Designing a nanobody against a SnoaL-like protein

The target was a SnoaL-like domain-containing protein from Atheliaceae, possibly one domain of it: MGQTPLQSAAESLFADIAAQKTPQSLLSHFSTTETVTIQHNYVHSTSPHLFVGLHAVRSYFDLLALHWTRDDMQIQECSDDADKRQVVVKASVRWTWRRSKKSWREEFTCTLDFDEWLKVSKFVVESSPPENNCVMLAVEDMTV

The starting nanobody, numbered sequentially rather than by an antibody scheme, was: EVQLVESGGGLVQAGGSLRLSCVASGIIVSRRVMAWYRQPPGNERDWVATIVRDKITYADSVKGRFTVSRDNAKNTLYLQMNSLEPEDTATYYCWDYKKNIWGQGTLVTVSS

Predicted starting complex, target first:
Amino acid sequence: MGQTPLQSAAESLFADIAAQKTPQSLLSHFSTTETVTIQHNYVHSTSPHLFVGLHAVRSYFDLLALHWTRDDMQIQECSDDADKRQVVVKASVRWTWRRSKKSWREEFTCTLDFDEWLKVSKFVVESSPPENNCVMLAVEDMTV
Amino acid sequence: EVQLVESGGGLVQAGGSLRLSCVASGIIVSRRVMAWYRQPPGNERDWVATIVRDKITYADSVKGRFTVSRDNAKNTLYLQMNSLEPEDTATYYCWDYKKNIWGQGTLVTVSS
């Protein structure tokens, strides 16, 4: 899958996410030279969550790890644009609530922008989960 | 202006070794994300390896056989190629990520 440096960097991040690496460990994929952002958009919401700065990115992953486990990450597409320093990943993952043990599969598209050191500076997730099973709805309730 | 000049290509028998050089001007190679690519005859460019500070990442097809290094005093990036196979036949390019600049390439031919 490492057809380009950008694709390889993106796949490494998603491999670590899928392996449930600690939020602190995941920060190694993110820029320290540019202001980093995470934005999660989902089809049933008009109020996307925006996380700005490394500590907010850490909090995003802390929140995900608090409530859910994840497994069976499947990458369907990984395409890059070297001029934009951008990778688009289309993938799916199975989420499981830690308390109830109930699971669902979320399909998503991530757009990743990279800094000059091949670290993520912008992370935009677009997802259309089944209604009422969106991870970002739970995150939205807790952070806004 | 950034200029990258590759050299060291040539004809080598399968199982042999070559070391390629990429001499840079207009940048300091140790302060850049640099990569090696190769273009087999009639094919698209394939990524070979990337160096970011002290971390080097290799494509699976060359891992264990190719090694990237640099000489900061000469502002030069190297690709040491061992255990060469006919499938390694290609024009090899170095690349500067920040400026998206390529060298002119150096041809490596591996005979069976």

All structures and outcomes here came from computer prediction, and none was measured in an experiment.

The first variant, R31E, was predicted to improve binding. Binder position 31 lies in CDR1, where the arginine only grazed W117 of the target, and the glutamate did the same. The contacts therefore did not explain the gain. Reversing a charge at the edge of an interface can alter the local electrostatics or the conformation a loop prefers, and either may have mattered here. R31E was carried forward as the baseline.

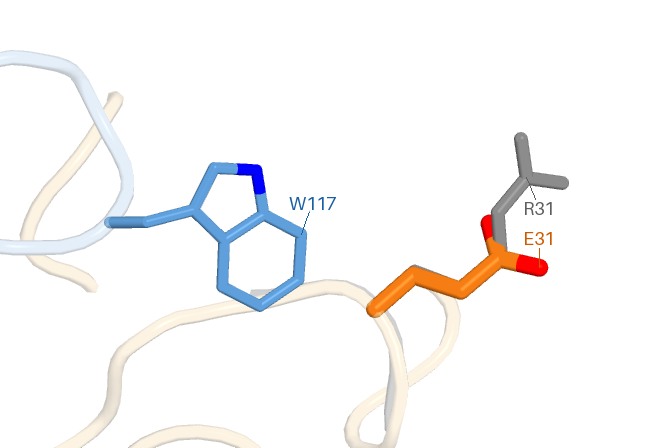
R31E beside target W117, with the old side chain in gray, the new one in orange and the target in blue. Each close-up shows one of several predicted models, with close polar atoms joined by dashes; the text follows the consensus of the predictions, so the two can differ.

With V33I/K98Y, predicted affinity fell steeply. In the baseline, V33 in CDR1 rested against target W117 and L118. K98 in CDR3 lay against target E116, formed a salt bridge with it, and used its own backbone to hydrogen-bond to target R85. The variant could not be placed on the target with any confidence. Tyrosine has no positive charge to pair with a glutamate, and the extra carbon of isoleucine may have crowded a close fit. Since both changes came together, neither could be blamed alone.

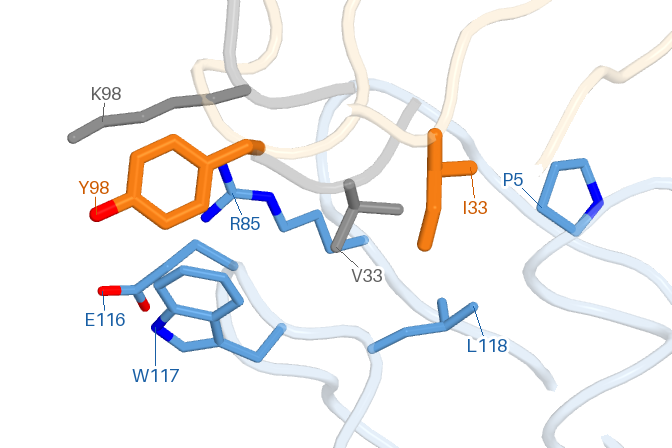
V33I/K98Y with target P5, R85, E116, W117 and L118.

The M34I/V52A variant performed better than the baseline in the model. Binder residue 34, in CDR1, made no consistent contact with the target as either methionine or isoleucine. In CDR2, V52 had leaned on target W117, whereas the smaller alanine only brushed it. Elsewhere, a backbone hydrogen bond appeared between framework residue D60 and target Q3. One reading is that trimming position 52, or repacking around position 34, let the nanobody settle a little differently, although the two effects could not be separated. Both changes joined R31E in the baseline.

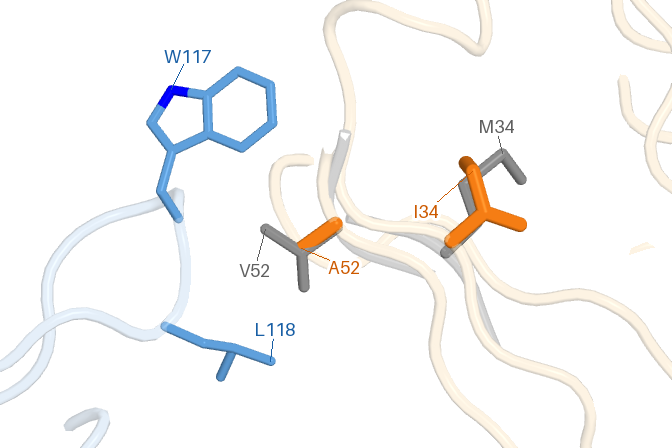
M34I/V52A with target W117 and L118.

R53Y would probably compromise binding severely. R53, in CDR2, had lain against target W117, but the tyrosine found no lasting contact and the whole nanobody shifted. Binder V33 left W117 for target P5, binder Y37 and W47 lost their hold on P5, and new contacts formed from binder T50 to P5 and from W47 to target G2. Arginine has a long, flexible chain and a flat, charged tip that suit the face of a tryptophan ring. The more rigid tyrosine apparently could not take over that role.

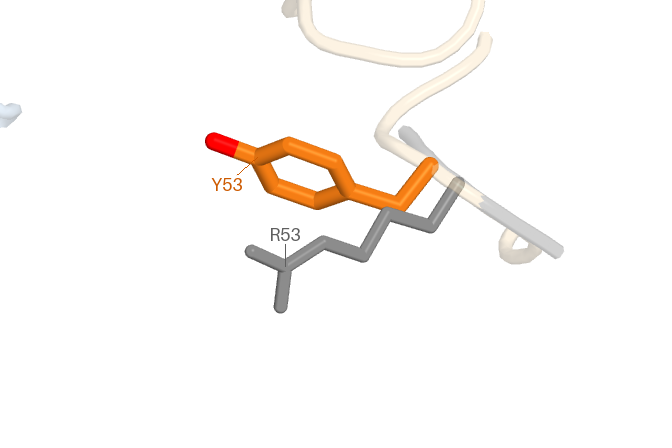
R53Y, with the earlier binder laid onto the variant's pose and no target residue near enough to draw.

For A59P, predicted affinity stayed about level. A59, at the end of CDR2, had only a glancing contact with target Q3, and the proline had no persistent contact at all. Proline restricts the backbone and removes an amide hydrogen, so its acceptance suggested that this peripheral position was undemanding. The change was not kept.

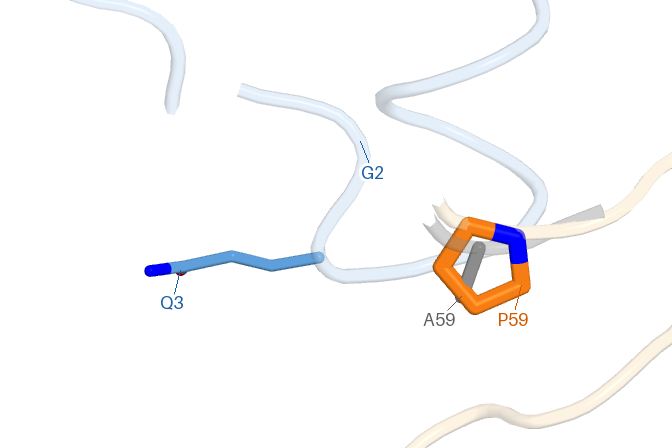
A59P with target G2 and Q3.

The R32K variant performed far worse than the baseline in the prediction. Both the arginine and the lysine at this CDR1 position touched target W117 only lightly, but the backbone hydrogen bond from binder K98 to target R85 disappeared. Lysine keeps the charge of arginine while giving up the flat guanidinium group and its several hydrogen-bond donors. R32 may therefore have helped hold the binding loops in shape. A substitution that looks conservative can be costly even where direct contact is slight.

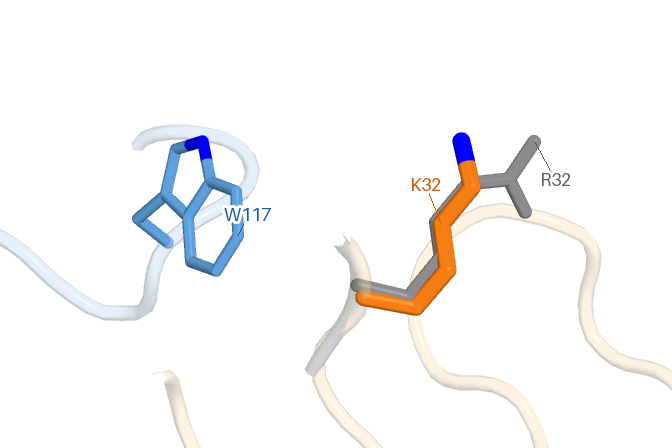
R32K beside target W117.

R32K/Y97L would likewise be expected to weaken binding greatly. Y97, in CDR3, had nestled against target R85, E116 and L118 and made a hydrogen bond to the backbone of target D115. With both changes, the model found no reliable binding arrangement. Leucine remains hydrophobic but has neither the ring nor the hydroxyl of tyrosine. However, R32K had already been very damaging by itself, so this variant could not establish the cost of the leucine.

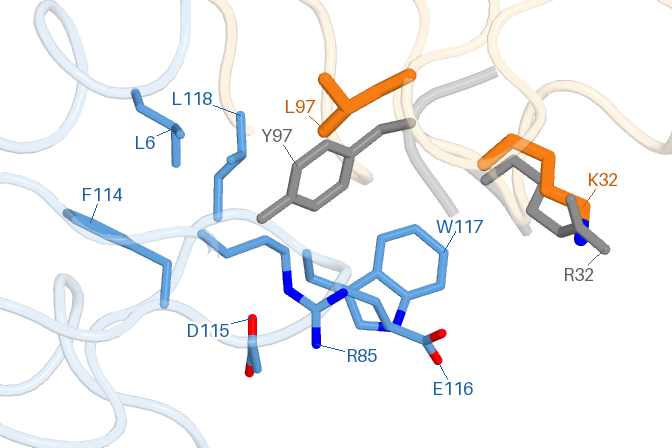
R32K/Y97L with target L6, R85 and the stretch from F114 to L118.

With E31I, predicted affinity dropped sharply. The light contact between binder residue 31 and target W117 vanished, and the nanobody moved much as it had with R53Y. Binder V33 lost both W117 and L118, Y37 lost target P5, V33 and T50 came to rest on P5, and W47 reached target G2. Glutamate had outperformed arginine here, and isoleucine fell far behind glutamate. A plausible inference was that this edge position preferred a polar, ideally acidic, side chain to a branched hydrophobic one.

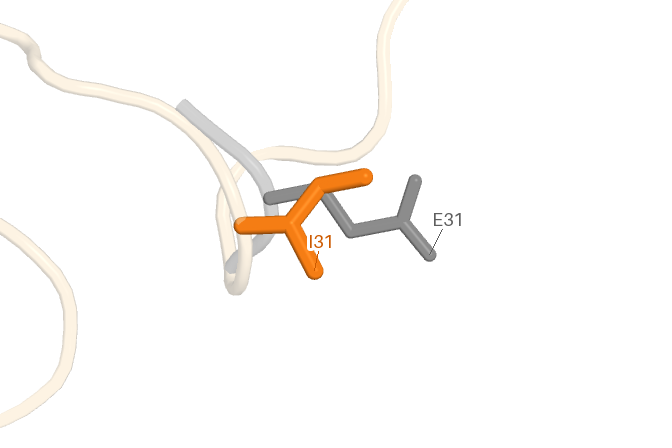
E31I, with the earlier binder superimposed on the variant's pose and no target residue close enough to show.

The V33F variant was predicted to perform far worse than the baseline. Valine had fitted against target W117 and L118, while the phenylalanine variant yielded no trustworthy placement. This single change isolated position 33. Both side chains are hydrophobic, so the likely difficulty was size and shape, with a large ring forced into space that suited a small branched group.

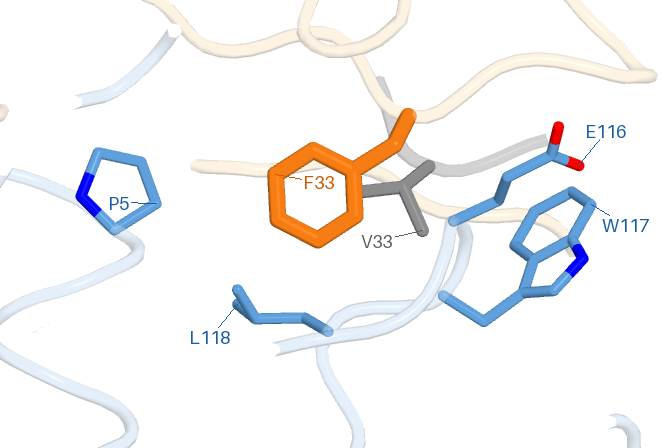
V33F with target P5, E116, W117 and L118.

Y58G/A59R would probably leave binding much as it was. Binder residue 58, in CDR2, had no regular contact with the target before or after losing its ring. At position 59, the faint contact of alanine with target Q3 gave way to an equally faint contact of arginine with target G2. Together with A59P, this suggested that the end of CDR2 tolerated very different side chains because little of the interface depended on it. Neither change was carried forward.

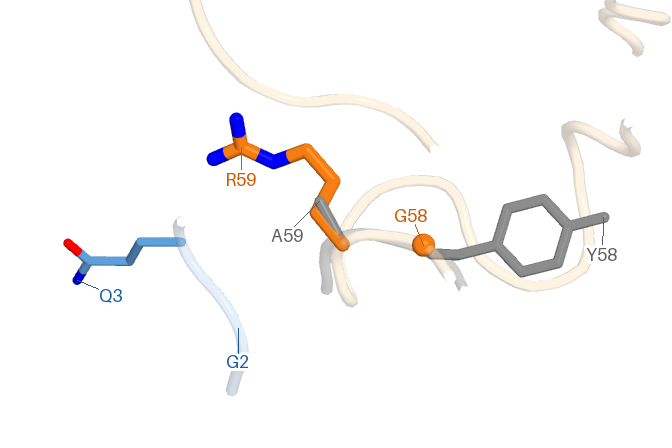
Y58G/A59R with target G2 and Q3.

For V33A/D54K, predicted affinity was down by a wide margin, and the model gave no dependable complex. Alanine removed the two methyl groups with which binder V33 had met target W117 and L118. D54, in CDR2, had not been a consistent contact, but reversing its charge next to R53 could still have disturbed the loop. The blame could not be divided, although every variant that made residue 33 larger or smaller had fared badly, as expected if valine was a close fit.

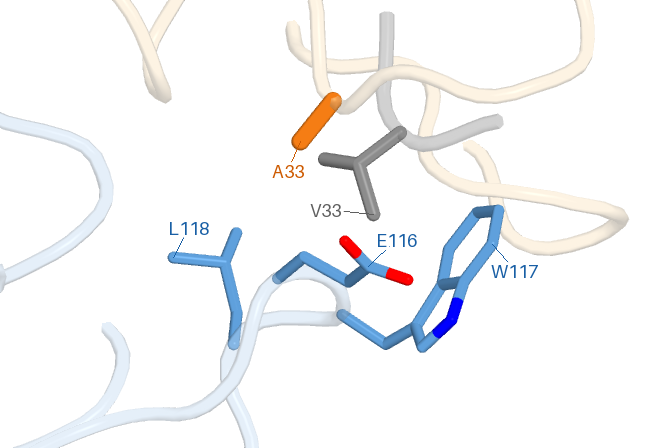
V33A with target E116, W117 and L118.

The Y97R variant performed far worse than the baseline in the model, which could not settle on a position for it. Here the loss of the tyrosine, with its contacts to target R85, E116 and L118 and its hydrogen bond to the D115 backbone, was tested alone. Arginine can donate hydrogen bonds and might seem a good partner for E116, but it would also bring a positive charge close to R85. The site appeared to favor a neutral aromatic ring.

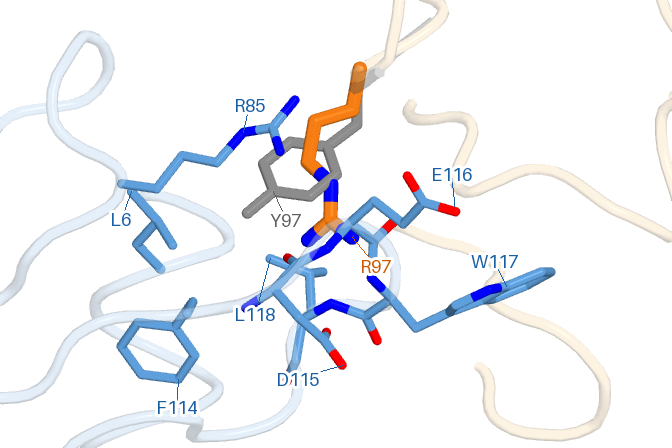
Y97R, with the variant laid onto the earlier design's pose, among target L6, R85 and F114 to L118.

E31L/R53A would probably impair binding heavily. Neither new side chain kept its predecessor's contact with target W117, and the nanobody again shifted. Binder V33 exchanged W117 for target P5, Y37 and W47 lost P5, T50 gained it, and W47 met target G2. Other substitutions at 31 and at 53 had each produced a similar movement alone, so either change could have been responsible. The recurrence suggested that E31 and R53 both helped keep the binder seated at W117.

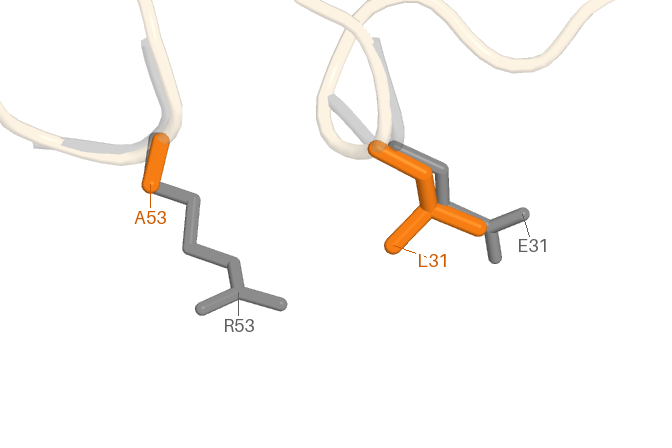
E31L/R53A, with the earlier binder overlaid on the variant's pose and no target residue within drawing range.

With Y97P, predicted affinity fell a long way, and no credible docked arrangement emerged. Proline could hardly cover the surface that tyrosine had spanned across target R85, E116 and L118, and its side chain offers no hydrogen bond to the D115 backbone. It may also have distorted CDR3 just before K98. The same amino acid that had been harmless at peripheral position 59 was very costly at this central one.

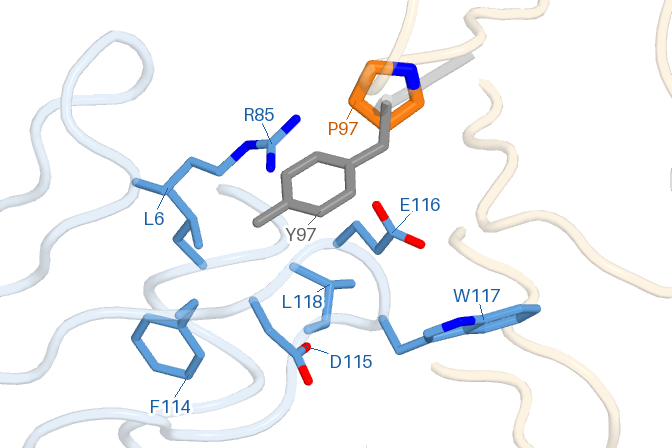
Y97P, with the variant placed on the earlier design's pose, among target L6, R85 and F114 to L118.

The S30A/Y97H variant was predicted to perform far worse than the baseline, again without a convincing placement. Binder S30, in CDR1, had only skimmed target W117. Histidine is aromatic and can form hydrogen bonds, but it is shorter and more polar than tyrosine and may have been unable to reproduce its contacts. The other results at position 97 made Y97H the likelier cause, though a contribution from S30A could not be excluded.

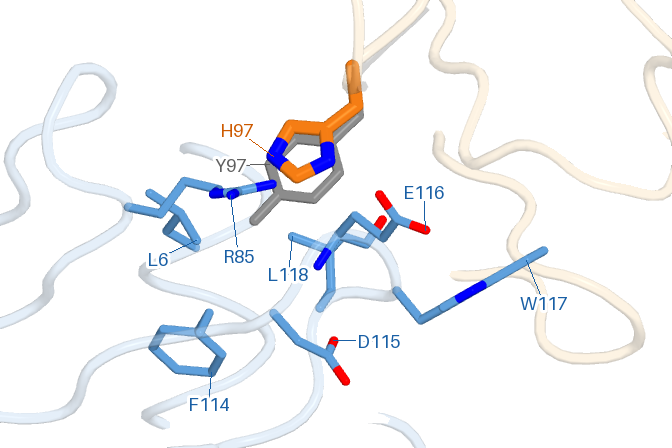
S30A/Y97H, viewed at Y97H, with target L6, R85 and F114 to L118.

The best design overall was R31E/M34I/V52A. It was predicted to bind far better than the starting nanobody, with moderate confidence in the modelled interface.

Its sequence was: EVQLVESGGGLVQAGGSLRLSCVASGIIVSERVIAWYRQPPGNERDWVATIARDKITYADSVKGRFTVSRDNAKNTLYLQMNSLEPEDTATYYCWDYKKNIWGQGTLVTVSS

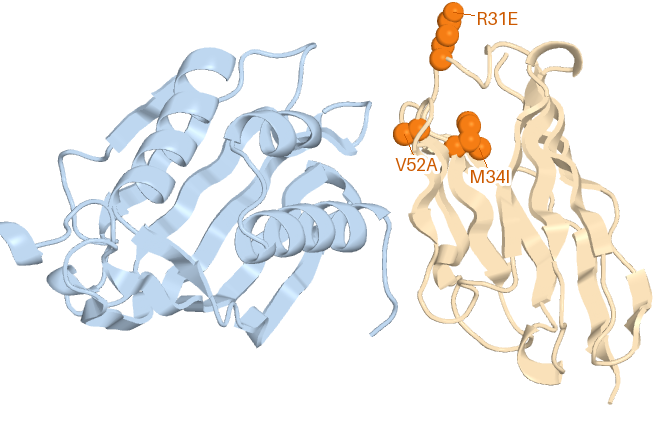
The whole final complex, with the target in pale blue, the binder in pale orange and the side chains that differ from the start as orange spheres.

The predictions favored a binder that held two neighboring patches of this target. At the patch formed by target R85 and D115 to L118, they favored a compact valine at binder position 33 against W117 and L118, an arginine at 53 along W117, and a tyrosine at 97 supplying both a broad ring and a hydrogen bond to the D115 backbone. Binder K98 provided a positive partner for E116 and a backbone bond to R85, though it was never changed alone. Near the target's N-terminus, the framework aromatics Y37 and W47 covered P5, W47 also met Q3, T4 and S8, and D60 hydrogen-bonded to Q3. None of these framework residues was varied.

Around that core, the predictions favored glutamate at 31, arginine at 32, and the pairing of isoleucine at 34 with alanine at 52, while positions 58 and 59 appeared permissive. They argued against resizing residue 33, replacing Y97 or R53, putting a hydrophobic side chain at 31, or treating lysine as a safe substitute for R32.